# Fitting a nanobody to a helix-turn-helix DNA binding domain protein

The site on this helix-turn-helix DNA binding domain protein posed a mixed chemical problem. A helical stretch presented methionine, isoleucine, tyrosine and valine beside a pair of arginines, with acidic residues nearby. A binder had to cover nonpolar surface while accommodating charges of both signs.

Target sequence: MLCKLTTIKELDELPDGTTIEIEDRRGTRLYKEAGHWRSPTKTATQNMIAYVNVRRWGVTVIERGPSK

Starting nanobody: QVQLQESGGGLVQAGGSLRLSCAASGNTYSIDLMGWYRQAPGKERELVASIFSDGYIYYADSVKGRFTISRDNAKNTVYLQMNSLKPEDTAVYYCAAVVRLGGLSARRGGDSEVYWGQGTQVTVSS

In silico complex, binder last:
Amino acid sequence: MLCKLTTIKELDELPDGTTIEIEDRRGTRLYKEAGHWRSPTKTATQNMIAYVNVRRWGVTVIERGPSK
Amino acid sequence: QVQLQESGGGLVQAGGSLRLSCAASGNTYSIDLMGWYRQAPGKERELVASIFSDGYIYYADSVKGRFTISRDNAKNTVYLQMNSLKPEDTAVYYCAAVVRLGGLSARRGGDSEVYWGQGTQVTVSS
């Protein structure tokens, strides 16, 4: 609850290496690499999925990547 | 089901402009977000711009100030006006729509599906 993000700006500001969880049925996890949100099971980047979820339900930060 | 039809790609010199169109048909009332991705050779498909059903707009930093996304609600069509084009904008541009899958609970039924157009080539020569 305390690490729930609700805006695209907050997602964009997260460092590479960050993992988030969206509020779909499976609790899908996406990780940030090279500026893009990714899924290990999908070849296309998942930025639009992350953005829809953050605005509609929020997303939870599971692990924040290293700052720089 | 949603079908996306893209048009407007082509060859243009650096500094020039192109306007892409994406018409959506089928079950369009469930679309939460429409937008444009692009894929340059040897690179992955990256988000360029998107427009939410409520009118909120997102742009990738690389295109801010040069590209404008807009919507014609009557035609279920989204446009990408691309100005001040650079050779690094060369890519296949894909229209994408995020469609909300039905569910009885917003949390449990929060699944979405992405539909893609066929892609349209944009080539910017120096």

Residues are numbered sequentially along each chain, not by an antibody scheme. All structures were computed, and every outcome came from comparing predicted interfaces, not from measurement.

At the start, the binder's L33, Y37, L47, A96 and V98 surrounded target M48, while its D32 and D54 paired with target R56 and R55. Each trial changed the template, meaning the best design up to that point.

## Trial 1: F52Y

The predicted outcome of F52Y was a loss of binding. In CDR2, the binder's F52 lay against target I8, Y51, V52 and R55. Tyrosine kept those contacts and added a hydrogen bond to the backbone of target Y51, but binder L33 lost touch with target V52. In this setting, the new bond may not have made up for the disturbed packing.

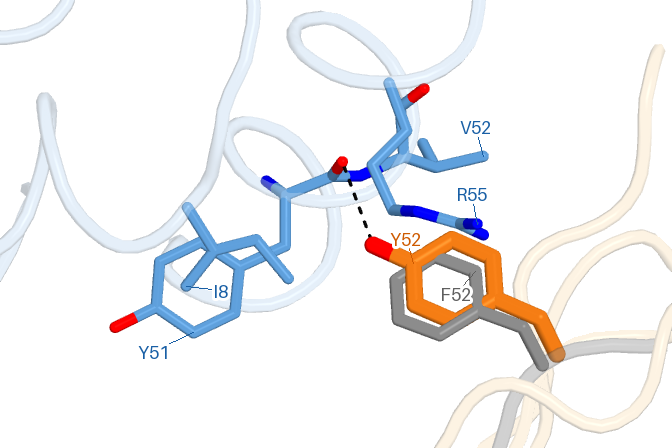
F52Y beside target I8, Y51, V52 and R55, with the old side chain in gray, the new one in orange and target residues in blue. Throughout, dashed lines are the polar contacts of just the one model drawn; the text goes by what most predictions agree on, which may be fewer bonds.

## Trial 2: D54K

After D54K, the binder showed lower predicted affinity than the template. The CDR2 aspartate had formed a salt bridge with target R55, whereas lysine found no stable partner, and binder Y58 came away from target I8. Replacing an attraction with a like charge probably outweighed new framework contacts at target A44 and T45.

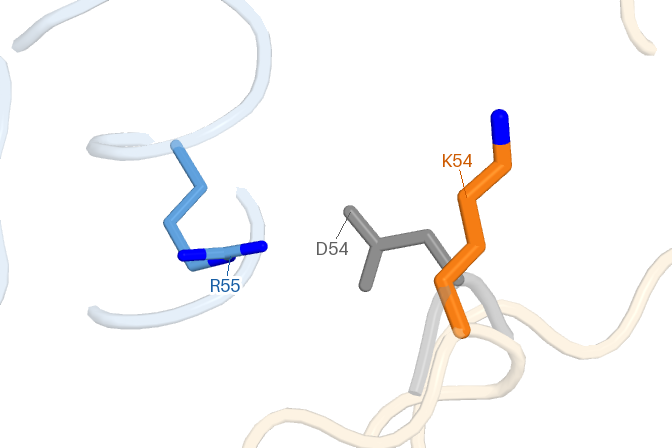
D54K with target R55.

## Trial 3: F52W

With F52W, engagement of the target was expected to be impaired. Tryptophan met the same target residues as phenylalanine, I8, Y51, V52 and R55, and binder R100 gained contact with target W57. These contacts did not explain the loss, though the larger ring may have fitted less comfortably.

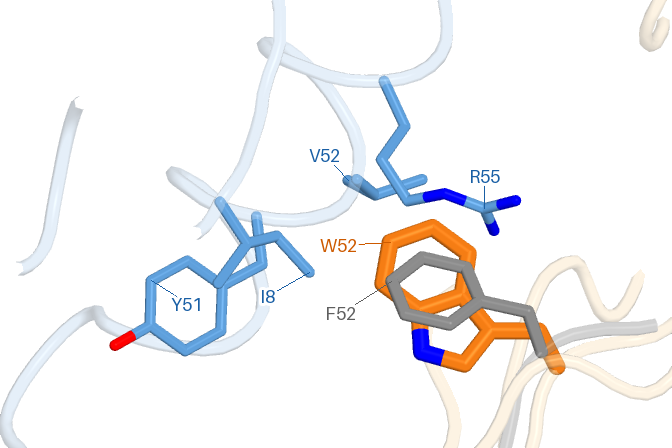
F52W among target I8, Y51, V52 and R55.

## Trial 4: L33K/G35W/V114M

For L33K/G35W/V114M, the computed verdict was a severely impaired binder. In the template, CDR1 residue L33 covered target M48 and V52, G35 grazed M48, and CDR3 residue V114 rested on target I49. The variant could not be placed reliably. Added charge or bulk over this nonpolar patch could have been responsible, but the trial did not separate the changes.

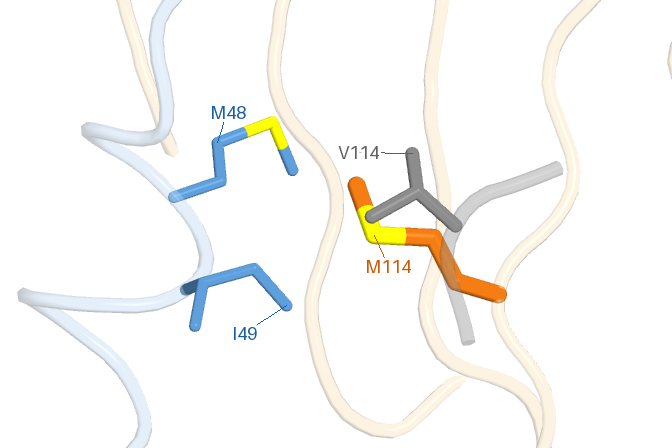
V114M near target M48 and I49, with the variant laid onto the earlier design's pose.

## Trial 5: D32W/V98M/R108W

Carrying D32W/V98M/R108W, the binder was predicted to bind worse than the template. In CDR1, W32 traded the salt bridge to target R56 for contact with R56 and W57. In CDR3, M98 added target I49 to the M48 and V52 that valine had touched. W108 settled against target R25, which binder D111 released. The added nonpolar contact may not have repaid the lost polar bonds.

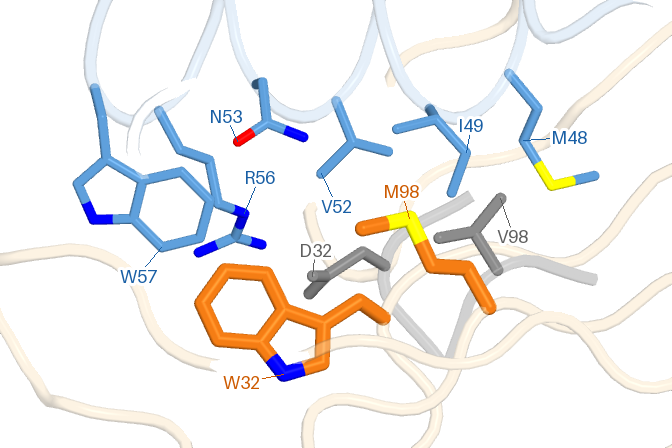
V98M and D32W with target M48, I49, V52, N53, R56 and W57.

## Trial 6: V98K/D111L/S112K

The modelled outcome of V98K/D111L/S112K was a large loss of binding, and no dependable complex emerged. In the template's CDR3, V98 touched target M48 and V52, D111 bonded to the backbone of target R25, and S112 skimmed target I49 and V52. Two lysines facing nonpolar surface were a plausible cause, as was losing the aspartate.

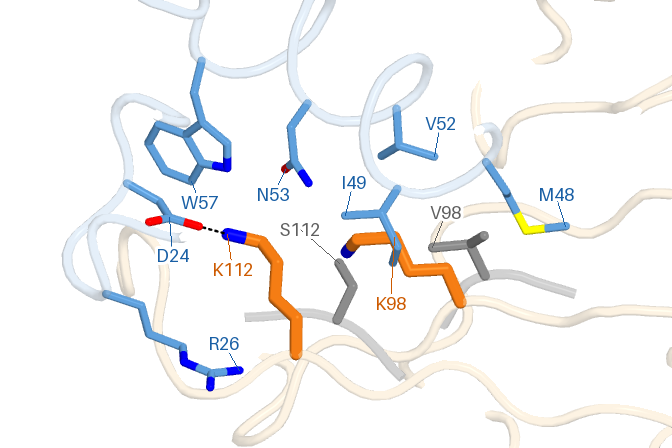
V98K and S112K with target D24, R26, M48, I49, V52, N53 and W57.

## Trial 7: A106I

After A106I, predicted affinity was on a par with the template. Neither alanine nor isoleucine at this CDR3 position held a contact with the target, so the extra hydrophobic surface apparently had nothing to cover. The template kept its alanine.

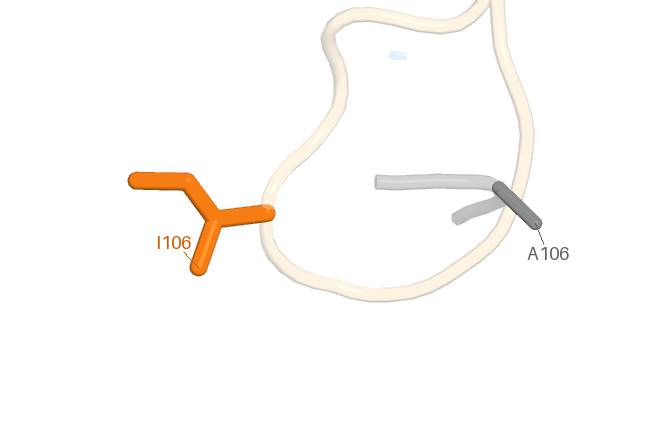
A106I, with the old binder laid onto the new pose and no target residue close enough to draw.

## Trial 8: L33F

With L33F, the binder's engagement was predicted to weaken. Phenylalanine lay over target M48 and V52 just as leucine had, and binder R100 picked up target W57. The contacts gave no clear reason for the loss. A flat, rigid ring may have matched this surface less well than a branched chain.

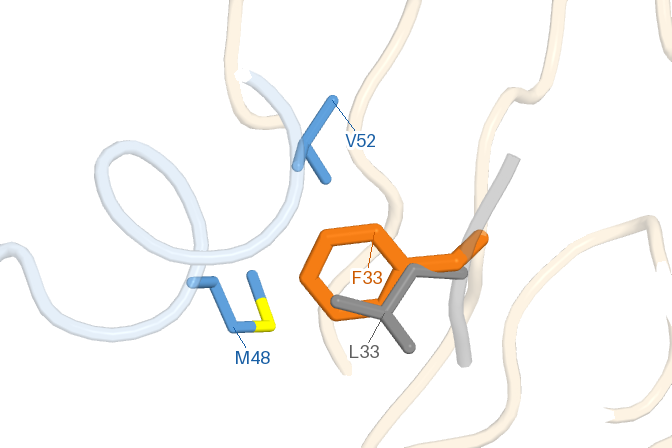
L33F against target M48 and V52.

## Trial 9: A106N

The A106N variant was computed to be an equivalent binder. Asparagine offered a hydrogen bond donor and acceptor but, like alanine, formed no lasting contact with the target. The change was not kept.

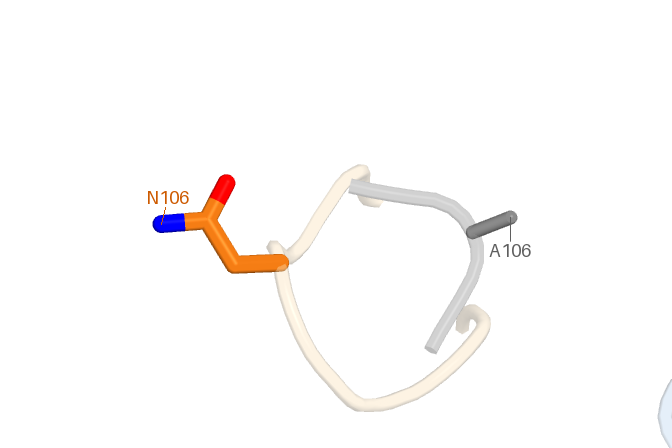
A106N, with the old binder laid onto the new pose and no target residue within drawing range.

## Trial 10: A106G

Carrying A106G, the binder was expected to bind like the template. Removing the side chain neither made nor broke a steady target contact. With nonpolar, polar and minimal residues all behaving alike, binder position 106 appeared to lie outside the working interface, and alanine stayed.

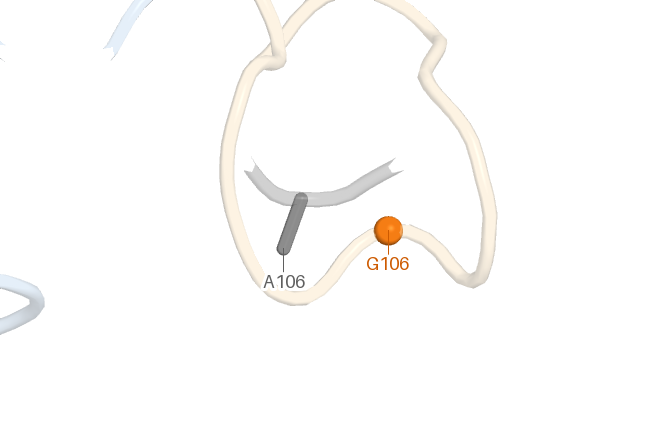
A106G, with the old binder laid onto the new pose and no target residue near enough to show.

## Trial 11: Y56D

The predicted outcome of Y56D was a gain in binding. The CDR2 tyrosine had leaned on target I8 and R55. Aspartate gave up that packing and formed a salt bridge with R55, alongside the one from binder D54. Binder L33 also reached target Y51, and binder Y37 moved its hydrogen bond from the backbone of target M48 to that of T45. The exposed arginine was probably better served by a second carboxylate than by a ring. Y56D entered the template.

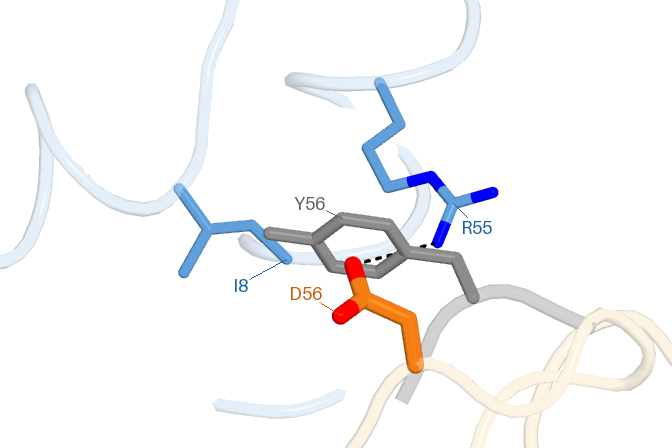
Y56D with target I8 and R55.

## Trial 12: Y58R

After Y58R, the binder showed higher predicted affinity than the template. This CDR2 tyrosine had by then been touching only target I8. Arginine lay along both I8 and Y51 and formed a salt bridge with target D12. Its long stem apparently preserved the packing while its charged tip reached an acid that tyrosine had left unused. The change was carried forward.

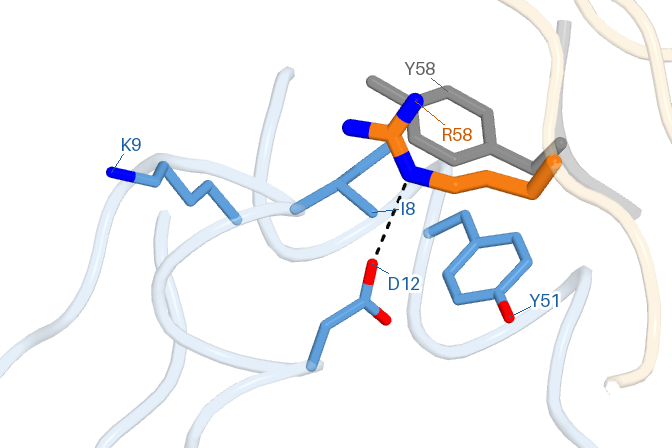
Y58R with target I8, K9, D12 and Y51.

## Trial 13: S50H/F52Y/A96V

With S50H/F52Y/A96V, engagement was expected to be greatly impaired. In CDR2, S50 had touched target M48, but histidine met target Y51 instead. Binder Y52 retained target I8 and R55 while losing Y51 and V52, and V96 in CDR3 stayed on M48. Binder L33 also lost target Y51 and binder Y37 lost target T45, although new contacts appeared at R56 and M48. Enlarging two small residues beside M48 may have unseated the binder, but no single change could be blamed.

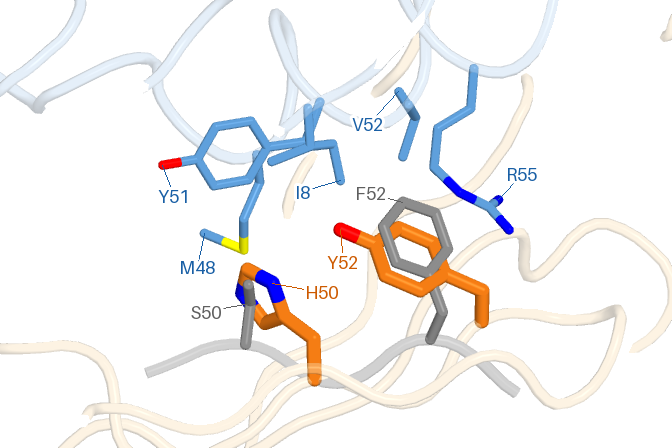
F52Y and S50H with target I8, M48, Y51, V52 and R55.

## Trial 14: L33R/G110S/D111P

For L33R/G110S/D111P, the predicted verdict was a much poorer binder, with no trustworthy binding geometry. The template's L33 had covered target M48, Y51 and V52. In CDR3, G110 had brushed target E23, D24 and W57, and D111 had held target R25 by a salt bridge and a hydrogen bond. Charge in the nonpolar core was again a suspect, though the lost bonds and a stiffer loop could also have contributed.

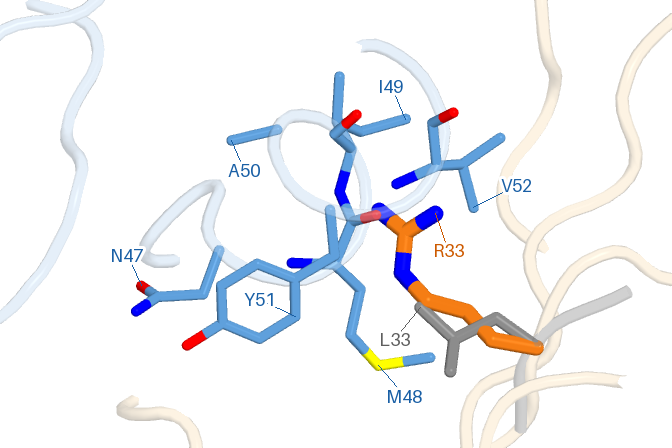
L33R near target N47 through V52, with the variant laid onto the earlier design's pose.

## Trial 15: F52Y

Carrying F52Y, the binder was predicted to bind about as well as the template, which now held D56 and R58. Tyrosine kept phenylalanine's contacts with target I8, V52 and R55 but lost Y51. The same change had been unfavorable in trial 1, so its effect seemed to depend on its CDR2 neighbors. The template retained phenylalanine.

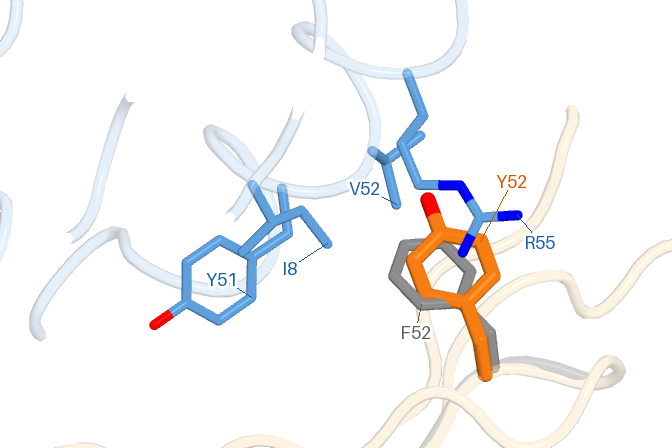
F52Y with target I8, Y51, V52 and R55.

## Trial 16: D32E/F52Y/S112A

The computed outcome of D32E/F52Y/S112A was a gain in binding. E32, one methylene longer than aspartate, kept the salt bridge to target R56 and added packing against R56 and V52. Binder Y52 stayed on target R55 and exchanged its other contacts for a hydrogen bond to the backbone of Y51. In CDR3, A112 rested on target W57, which serine had only grazed.

Binder G109 also formed a backbone hydrogen bond with target E23, while binder D111 left target R25 and its unfavorable position near target D24. Since F52Y alone had been neutral, the gain probably required one or both of the other changes. All three entered the template.

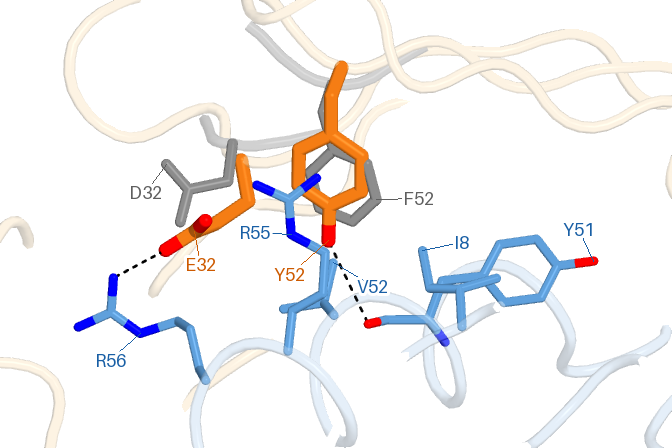
F52Y and D32E with target I8, Y51, V52, R55 and R56.

## Trial 17: G35Y

After G35Y, predicted affinity fell far below that of the template. The CDR1 glycine had only just reached target M48, and the tyrosine variant could not be positioned with confidence. Glycine probably contributed by leaving room for the methionine, room that a ring would fill.

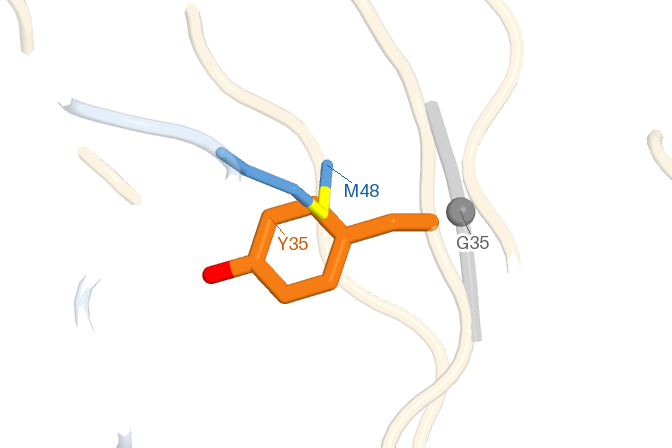
G35Y near target M48, with the variant laid onto the earlier design's pose.

## Trial 18: G35W

With G35W, engagement was expected to be severely impaired. An indole replaced the glycine bordering target M48, and again no credible complex resulted. This supported the idea that space was short there, and suggested that G35W alone could have accounted for the loss in trial 4.

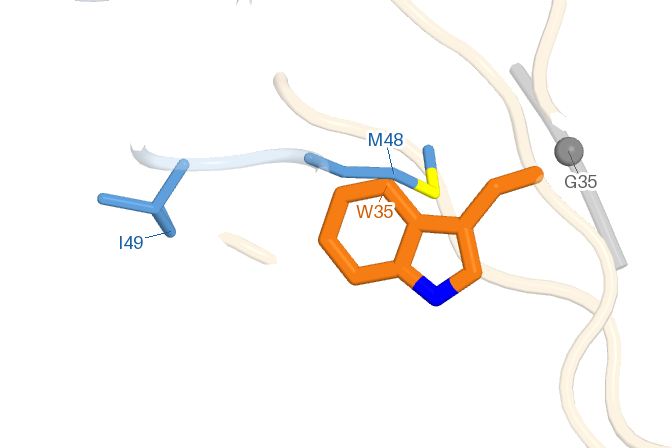
G35W near target M48 and I49, with the variant laid onto the earlier design's pose.

## Trial 19: M34V/D56W/R108E

The M34V/D56W/R108E variant was predicted to be a far weaker binder. W56 gave up the salt bridge to target R55 and only grazed I8 and R55. In CDR1, V34 remained as marginal to target M48 as methionine had been, and in CDR3, E108 lost arginine's faint contact with target E23 and W57. Binder Y52 gained packing at target Y51 and V52, but binder E32, Y37 and S50 each lost some. The missing salt bridge was a likely contributor, consistent with trial 11, although it was not isolated here.

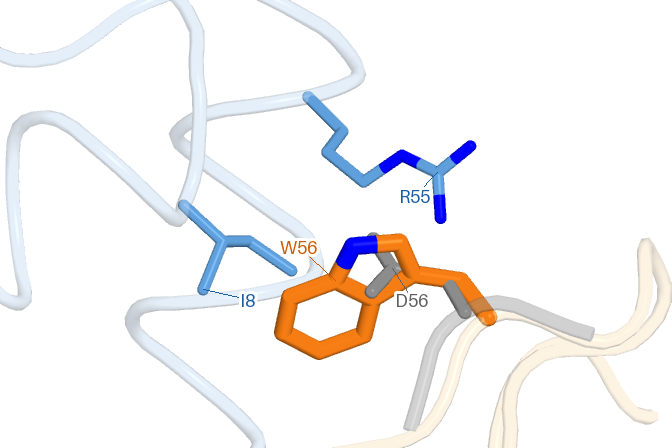
D56W with target I8 and R55.

## What the target wants from a binder

The best design came from trial 16 and carried D32E/F52Y/Y56D/Y58R/S112A. It had a confidently modelled interface and was predicted to bind far better than the starting nanobody.

Final sequence: QVQLQESGGGLVQAGGSLRLSCAASGNTYSIELMGWYRQAPGKERELVASIYSDGDIRYADSVKGRFTISRDNAKNTVYLQMNSLKPEDTAVYYCAAVVRLGGLSARRGGDAEVYWGQGTQVTVSS

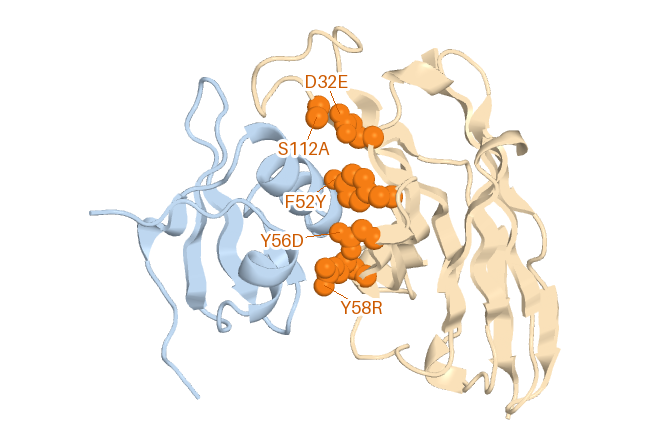
The whole final complex, with the target in pale blue, the binder in pale orange and the side chains that differ from the start as orange spheres.

The predictions favored a snug, uncharged seat for target M48 and its neighbors I49, Y51 and V52. Binder L33, Y37, L47, V98 and V114 supplied the packing, while small residues at 35, 50 and 96 appeared to leave the necessary room. The framework also took part, with binder E44 paired to target R38 and binder R45 bonded to the backbone at target T43 and T45.

Around that core, the predictions favored complementary charges: acids at binder positions 54 and 56 for target R55, an acid at 32 for target R56, and arginine at 58 for target D12. Position 52 suited phenylalanine or, in the right surroundings, tyrosine. Alanine at 112 sat against target W57, though it was never tested alone, and position 106 was indifferent to every residue tried.

The clearest things to avoid were large rings at binder position 35, lysine at 54, phenylalanine at 33 and tryptophan at 52. Positive charges at 33 or 98, and tryptophan in place of the acids at 32 or 56, also appeared in variants with weaker predicted binding, but only in combination with other changes.